The target is a LytTr DNA-binding domain-containing protein from Dyadobacter.

Target sequence, possibly one domain of the protein: MHPKTSSFARMIDISKKIPLRNKGKLEYLPIENVEHIEAARNYSIIHALNGTNWVSSKTLQAFDDLLNPSSQFLRLHRSYLVNLSLIVDCFYENDSFVVLLRNQKKIRVARRHIKRVRSTVMNVNCT

Starting binder, a nanobody numbered sequentially along its chain: QVQLQESGGGLVQAGGSLRLSCAASGRTFSDLNMGWFRQAPGKEREFVAAIGGDVDYRKYVDSVKGRFTISRDNSKNTVYLEMNSLKPEDTAVYYCGAARATAGLISLLKNYDYWGQGTQVTVSS

Predicted structure:
Amino acid sequence: MHPKTSSFARMIDISKKIPLRNKGKLEYLPIENVEHIEAARNYSIIHALNGTNWVSSKTLQAFDDLLNPSSQFLRLHRSYLVNLSLIVDCFYENDSFVVLLRNQKKIRVARRHIKRVRSTVMNVNCT
Amino acid sequence: QVQLQESGGGLVQAGGSLRLSCAASGRTFSDLNMGWFRQAPGKEREFVAAIGGDVDYRKYVDSVKGRFTISRDNSKNTVYLEMNSLKPEDTAVYYCGAARATAGLISLLKNYDYWGQGTQVTVSS
Repeated sequence: MHPKTSSFARMIDISKKIPLRNKGKLEYLPIENVEHIEAARNYSIIHALNGTNWVSSKTLQAFDDLLNPSSQFLRLHRSYLVNLSLIVDCFYENDSFVVLLRNQKKIRVARRHIKRVRSTVMNVNCT
Repeated sequence: QVQLQESGGGLVQAGGSLRLSCAASGRTFSDLNMGWFRQAPGKEREFVAAIGGDVDYRKYVDSVKGRFTISRDNSKNTVYLEMNSLKPEDTAVYYCGAARATAGLISLLKNYDYWGQGTQVTVSS
């Protein structure tokens, strides 16, 4: 058997894991262990629960497209995609809507996303 | 598995104070988000207060801010709710809940997997 499917898309679909490189070595990170993914110029930084991170040549939009159907991740603005299970609270601060993560990081939600983000965060637990 | 036991409820006059305790056993307490919820007759169970496990964060429903204080003592596996300036509308069964740190919003009832039996708080006029 010689699979020709894109390993990035197929790995997420089959195994619920993201294939990532660490020091040239291919590793697999379970989706549930991803804390957030951050855009950095031409690439993405994947932050894990244990503090480890990886650099990926995939854009944040590519991760958003692949992970959004799982209902486990939420795009907060052009630079941040976060794991819903790690959102501790959300509130307004200085006219910005912010999301508080388990590691005490605050991430500002882009104005155009606020309604969708609030709805998603509340409705994941209500419907 | 986590087992929770509330105590400290009772009858108190308006303006009075009570301190509720919730003792937890089983799983590692420090990893759990702990919350207090209450249910008045004929009403849905509602959020009162929560305190993070591995995040130093507390949240309160607006109606109790300034009157109630949630705290925890990890050495005793216990969470507390100190209730001051009690009002008749605070009358309810108070439930202690526990959630894993990765369960999402600390204020949402659905995110809590473990519950105590409840303790009655009655505030008379």

All structures and binding effects described here are computed predictions, and none has been measured.

## Mutant 1: positions 57 and 104

Does a nanobody with Y57->W in CDR2 and G104->I in CDR3 bind less well in the model than the reference, meaning the best design so far?

Prediction: Yes, far less well. In the reference, here the starting design, binder Y57 rests against target V88, D89 and L100 and hydrogen bonds to D89. Binder G104 forms a backbone hydrogen bond with target S85. Tryptophan lacks the tyrosine hydroxyl, and isoleucine adds bulk where the two backbones meet. Either could be responsible, and the mutant has no reliable pose to inspect.

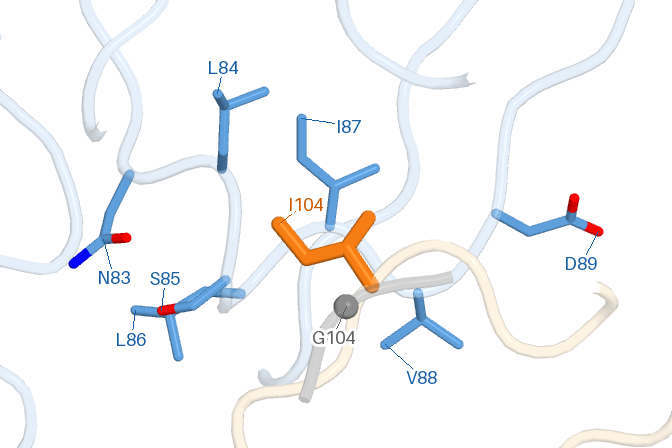
G104->I overlaid on the reference pose near target S85, I87 and V88, with the old side chain gray, the new one orange and target residues blue. The close-ups each come from a single predicted structure, whose polar contacts are dashed; the text counts only contacts that most of the models share.

## Mutant 2: position 59

Is any binding benefit expected from K59->D in CDR2?

Prediction: None. It is a severe liability. Binder K59 lies against target D89 and forms a salt bridge with it. Aspartate replaces the positive partner with a short, negative one, so the likely result is repulsion where there was attraction. The model no longer places the binder with confidence.

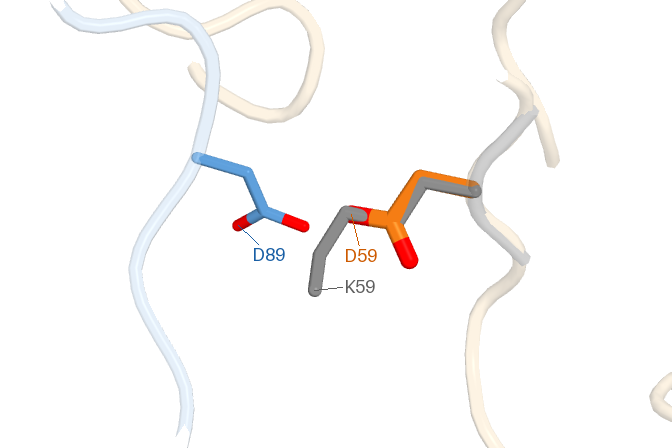
K59->D overlaid on the reference pose, with target D89.

## Mutant 3: positions 102 and 110

Assume T102->G and K110->R are introduced in CDR3. Is binding predicted to drop?

Prediction: Yes, it drops, and the pose becomes uncertain. Binder T102 sits against target L86, while binder K110 hydrogen bonds to the backbone of target V124. Glycine removes the packing side chain and loosens the loop. Arginine keeps the charge but changes the shape of the hydrogen bond donor. The two effects cannot be separated.

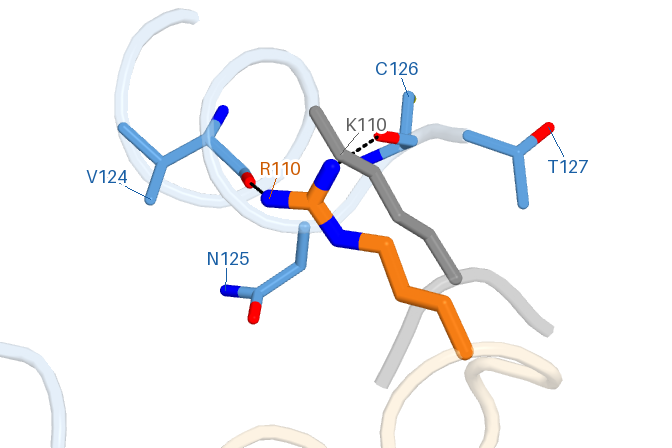
K110->R with target V124, N125, C126 and T127.

## Mutant 4: position 56

With D56->V in CDR2, does the modelled nanobody still hold onto the target as well as before?

Prediction: No, it holds on much less well, with no dependable pose. Binder D56 only grazes target Q104, so its contacts do not explain the loss. It lies between binder V55 and Y57, however, and aspartate often suits tight turns that valine fits poorly. It may help position those neighbours.

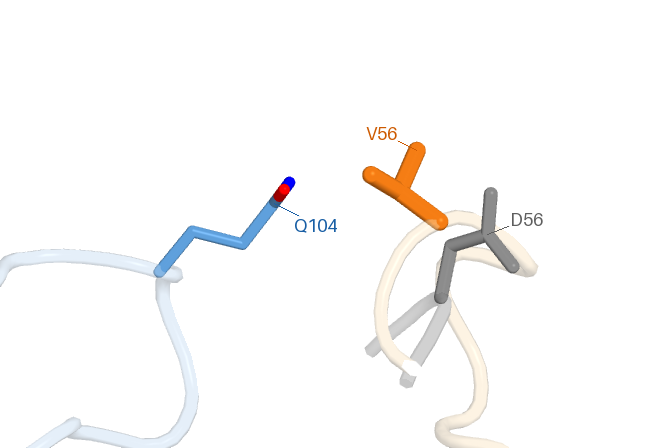
D56->V with target Q104.

## Mutant 5: position 103

Does the A103->L mutant, altered in CDR3, have weaker predicted binding than the reference?

Prediction: Yes, much weaker. Binder A103 just brushes target S85, and with leucine the model finds no convincing placement. A light contact need not mean spare room. The next binder residue, G104, hydrogen bonds to that same serine, and a larger side chain may obstruct this close approach.

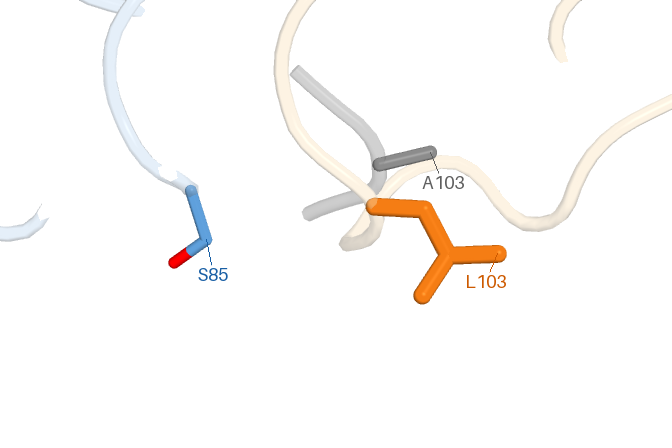
A103->L with target S85.

## Mutant 6: positions 103 and 111

Does the model see any benefit from A103->V together with N111->G in CDR3?

Prediction: None. The pair does serious harm and leaves the pose unresolved. Valine, like leucine, enlarges the alanine beside target S85, which fits the idea of limited space. Binder N111 has no lasting target contact, but glycine there could make the loop more flexible, so valine cannot be blamed alone.

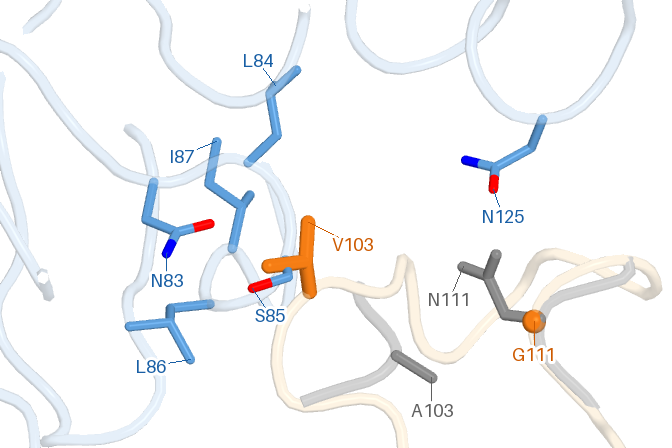
A103->V and N111->G overlaid on the reference pose, with target N83 through I87 and N125.

## Mutant 7: positions 57 and 59

Suppose CDR2 receives Y57->G and K59->Y. Is binding expected to fall?

Prediction: Yes, it falls, and no trustworthy pose emerges. Both original side chains engage target D89. Glycine gives up the hydrogen bond and the ring that covers target V88 and L100, and a neutral tyrosine at binder position 59 cannot form the salt bridge. Moving the aromatic ring two places along apparently does not replace this arrangement.

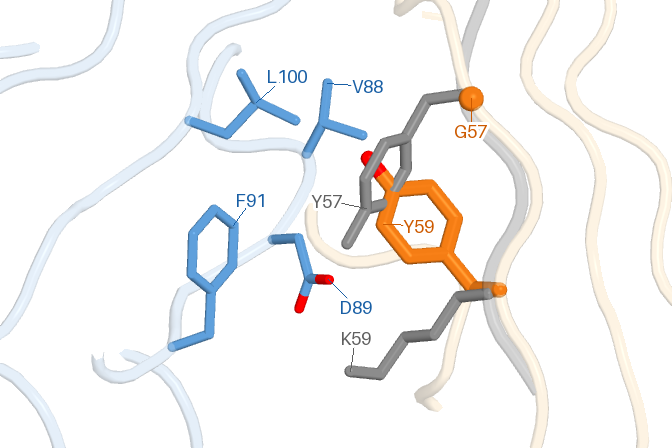
Y57->G and K59->Y overlaid on the reference pose, with target V88, D89, F91 and L100.

## Mutant 8: position 107

Is the S107->G mutant, altered in CDR3, predicted to grip the target as well as before?

Prediction: Yes, and even better. Neither serine nor glycine makes a persistent target contact here. The change appears at nearby binder L105, which gains packing against target C90 while losing its packing and backbone hydrogen bond with target I87. That exchange does not obviously explain a gain, though glycine may let the loop adopt a more comfortable shape. S107->G is carried forward in the new reference.

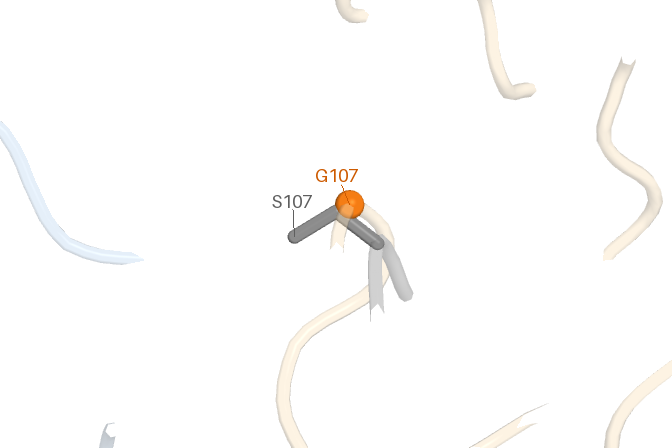
S107->G, with no target residue near enough to be drawn.

## Mutant 9: positions 102 and 105

Do T102->V and L105->H in CDR3 make the modelled binding weaker than the reference's?

Prediction: Yes, far weaker, with no reliable pose. Binder T102 now only skims target S85, R102 and C126, and valine would remove its hydroxyl. Binder L105 lies against target D89, C90, V121 and M122. A polar histidine may suit that largely hydrophobic patch poorly, although its effect is not isolated.

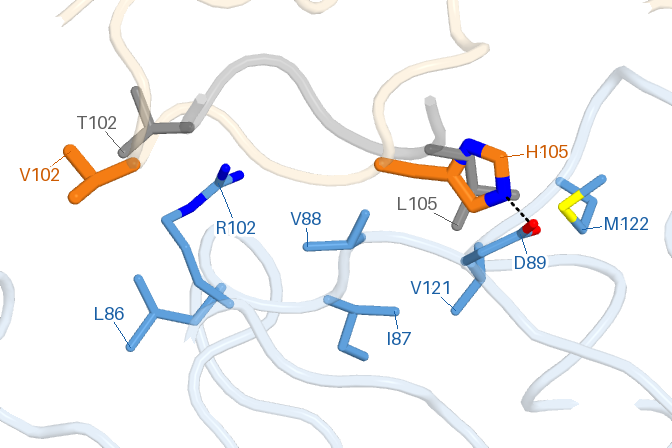
L105->H and T102->V with target L86 through D89, R102, V121 and M122.

## Mutant 10: positions 57 and 104

Is there a predicted advantage to Y57->F in CDR2 with G104->R in CDR3?

Prediction: None. They are a major liability, and the binder's placement becomes uncertain. Binder Y57 contacts target V88, D89, F91 and L100. Phenylalanine keeps the ring but lacks the hydroxyl for hydrogen bonding to D89. Arginine adds a long, charged side chain where binder G104 lightly touches target I87 and V88. As in mutant 1, a lost hydroxyl and crowding are both plausible causes.

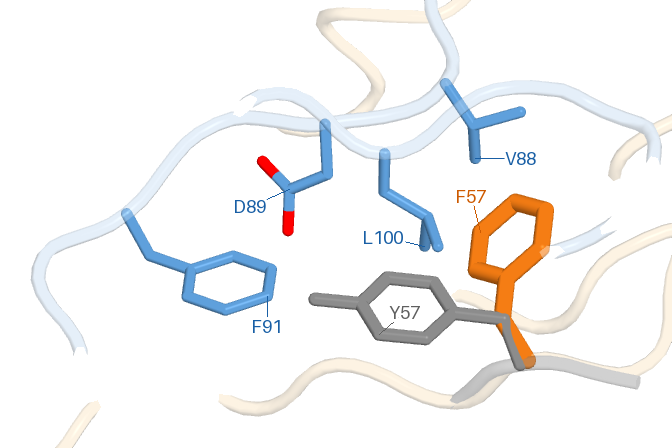
Y57->F overlaid on the reference pose, with target V88, D89, F91 and L100.

## Mutant 11: positions 59 and 102

Assume K59->R in CDR2 and T102->V in CDR3. Does predicted binding drop?

Prediction: Yes, steeply, and the model cannot settle on a pose. Arginine could in principle keep the salt bridge to target D89, but its broad charged end may fit differently from lysine's. Valine at the lightly contacting binder position 102 also appears in mutant 9 and could contribute to both losses. Keeping the charge is not enough in this combination.

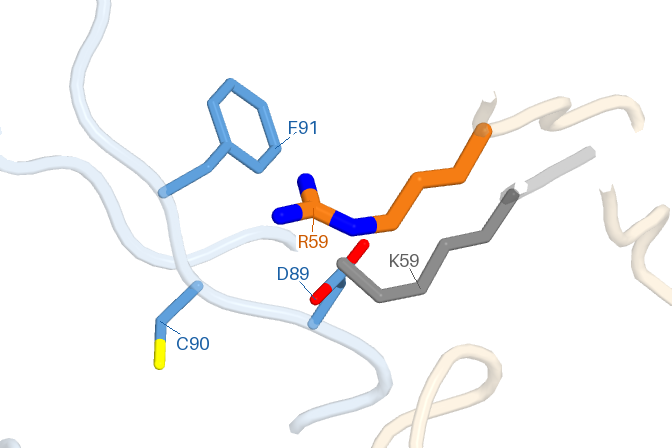
K59->R with target D89, C90 and F91.

## Mutant 12: positions 102 and 105

With T102->Y and L105->I in CDR3, is the nanobody expected to hold on as well as before?

Prediction: Yes, about as well. Binder Y102 packs against target S85, L86 and R102, where threonine made only glancing contacts. Binder I105 keeps target D89 and V121 but gives up C90 and M122. Elsewhere, binder A101 trades packing on target R102 for a hydrogen bond from its backbone, binder K110 gains a hydrogen bond to the backbone of target M122, and binder V55 loses target Q104. Gains and losses seem to cancel, and neither mutation is kept.

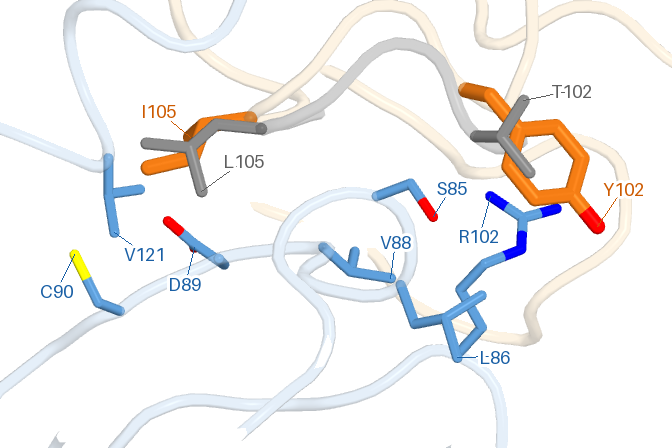
L105->I and T102->Y with target S85, L86, V88, D89, C90, R102 and V121.

## Mutant 13: positions 55 and 101

Does the mutant with V55->I in CDR2 and A101->V in CDR3 bind less well than the reference in the model?

Prediction: No, it binds better. Binder I55 retains valine's contacts with target V88, R102 and Q104 and also reaches L100. Binder V101 rests on target R102, as alanine did, and binder K110 gains a hydrogen bond to the backbone of target M122. Slightly larger hydrophobic side chains probably fill this surface more completely, though neither can be credited alone. Both enter the reference.

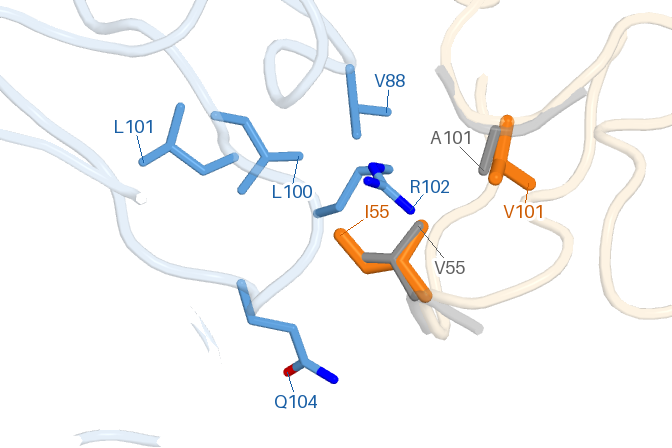
V55->I and A101->V with target V88, L100, L101, R102 and Q104.

## Mutant 14: positions 52 and 105

Is any binding benefit expected from G52->P in CDR2 and L105->P in CDR3?

Prediction: Yes, there is a benefit, and the pose shifts. Binder P52 grazes target V88, where glycine had no regular contact. Binder P105 keeps target V121 and picks up I87, leaving D89, C90 and M122. Binder L108 now packs against target V121 and N123, while binder K110 loses its hydrogen bonds to the backbone of target M122 and V124. Proline restricts backbone motion, so the pair may hold the loops in shapes that suit this position. Both join the reference.

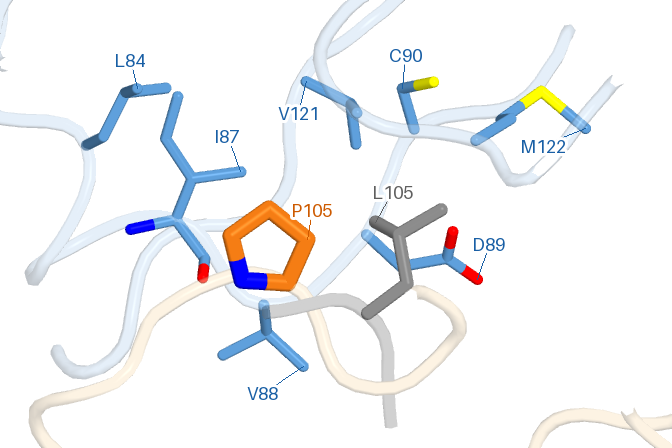
L105->P with target L84, I87 through C90, V121 and M122.

## Mutant 15: positions 102 and 107

If T102->R and G107->F are introduced in CDR3, is binding predicted to decline?

Prediction: Yes, it declines, and the binder moves. The new arginine lies against target L49, whereas threonine skimmed target S85 and R102. Binder F107 packs against target D89, C90 and M122, whereas glycine only brushed target N123. Meanwhile binder I55 loses target L100, and binder L108 loses target V121 and N123. The bulky side chains seem to win their own contacts at the expense of better ones.

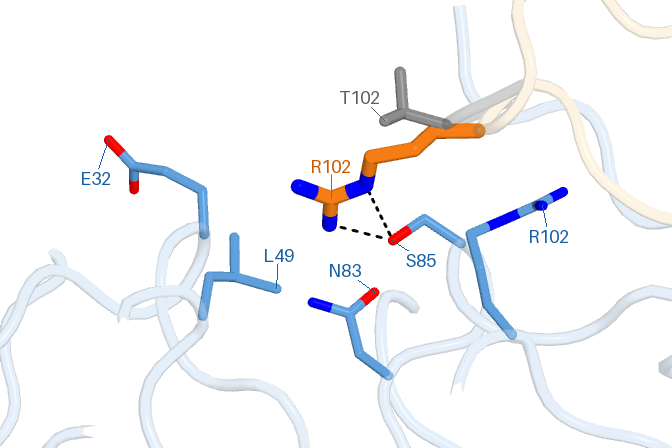
T102->R with target E32, L49, N83, S85 and R102.

## Mutant 16: positions 57 and 105

With Y57->N in CDR2 and P105->V in CDR3, does the modelled nanobody keep its hold on the target?

Prediction: No, it holds on far less well and has no credible pose. Asparagine can form hydrogen bonds but is too short to reproduce tyrosine's coverage of target V88, D89, F91 and L100. Valine is hydrophobic enough for target I87 and V121 but lacks proline's backbone constraint. Either change could matter.

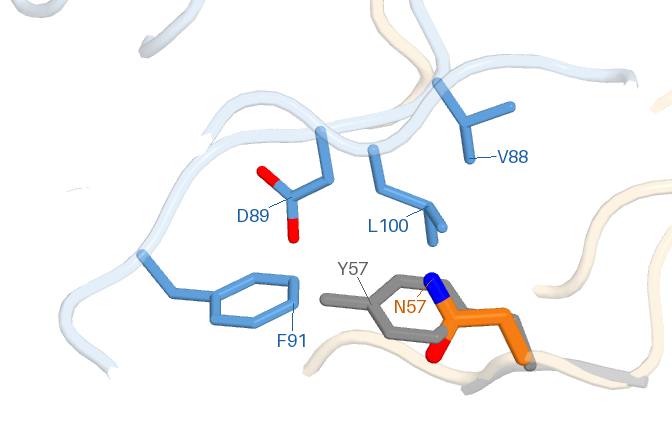
Y57->N overlaid on the reference pose, with target V88, D89, F91 and L100.

## The resulting design

Mutant 14 is the best overall, carrying G52->P, V55->I, A101->V, L105->P and S107->G. It is predicted to bind far better than the starting nanobody, and its interface is modelled with confidence.

Final binder sequence: QVQLQESGGGLVQAGGSLRLSCAASGRTFSDLNMGWFRQAPGKEREFVAAIPGDIDYRKYVDSVKGRFTISRDNSKNTVYLEMNSLKPEDTAVYYCGAARVTAGPIGLLKNYDYWGQGTQVTVSS

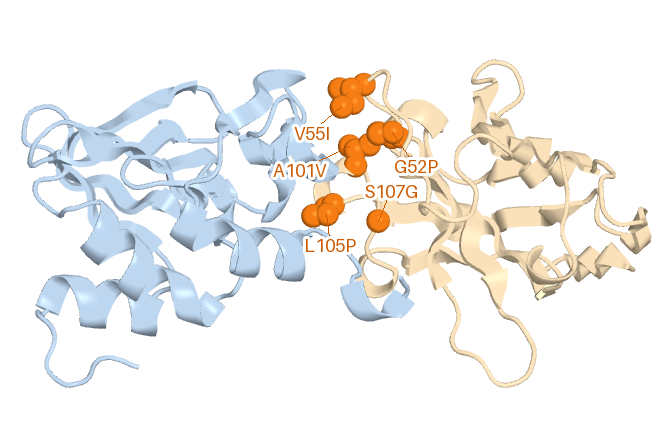
The whole final complex, with the target pale blue, the binder pale orange and side chains that differ from the start as orange spheres.

## What this target wants

The predictions favor a binder centred on the target strand containing V88 and D89. Binder I106 packs against V88 and pairs with its backbone, while binder Y57 and K59 meet D89 with a hydrogen bond and a salt bridge. Every mutant replacing that tyrosine or lysine has weaker predicted binding, although only K59->D is tested alone. An acidic binder D54 complements target R102.

Around these polar contacts, the predictions favor compact hydrophobic side chains: binder I55 against target V88 and L100, binder P105 against target I87 and V121, and binder L108 against target V121 through N123. Binder V101 and P52 are favored only as members of their pairs, while glycine at binder position 107 helps on its own.

They disfavor a negative charge facing target D89, valine in place of binder D56, and added bulk at binder position 103 and possibly 104. Residues that make little contact may still shape the loops, and a large side chain that adds contacts can cost more elsewhere.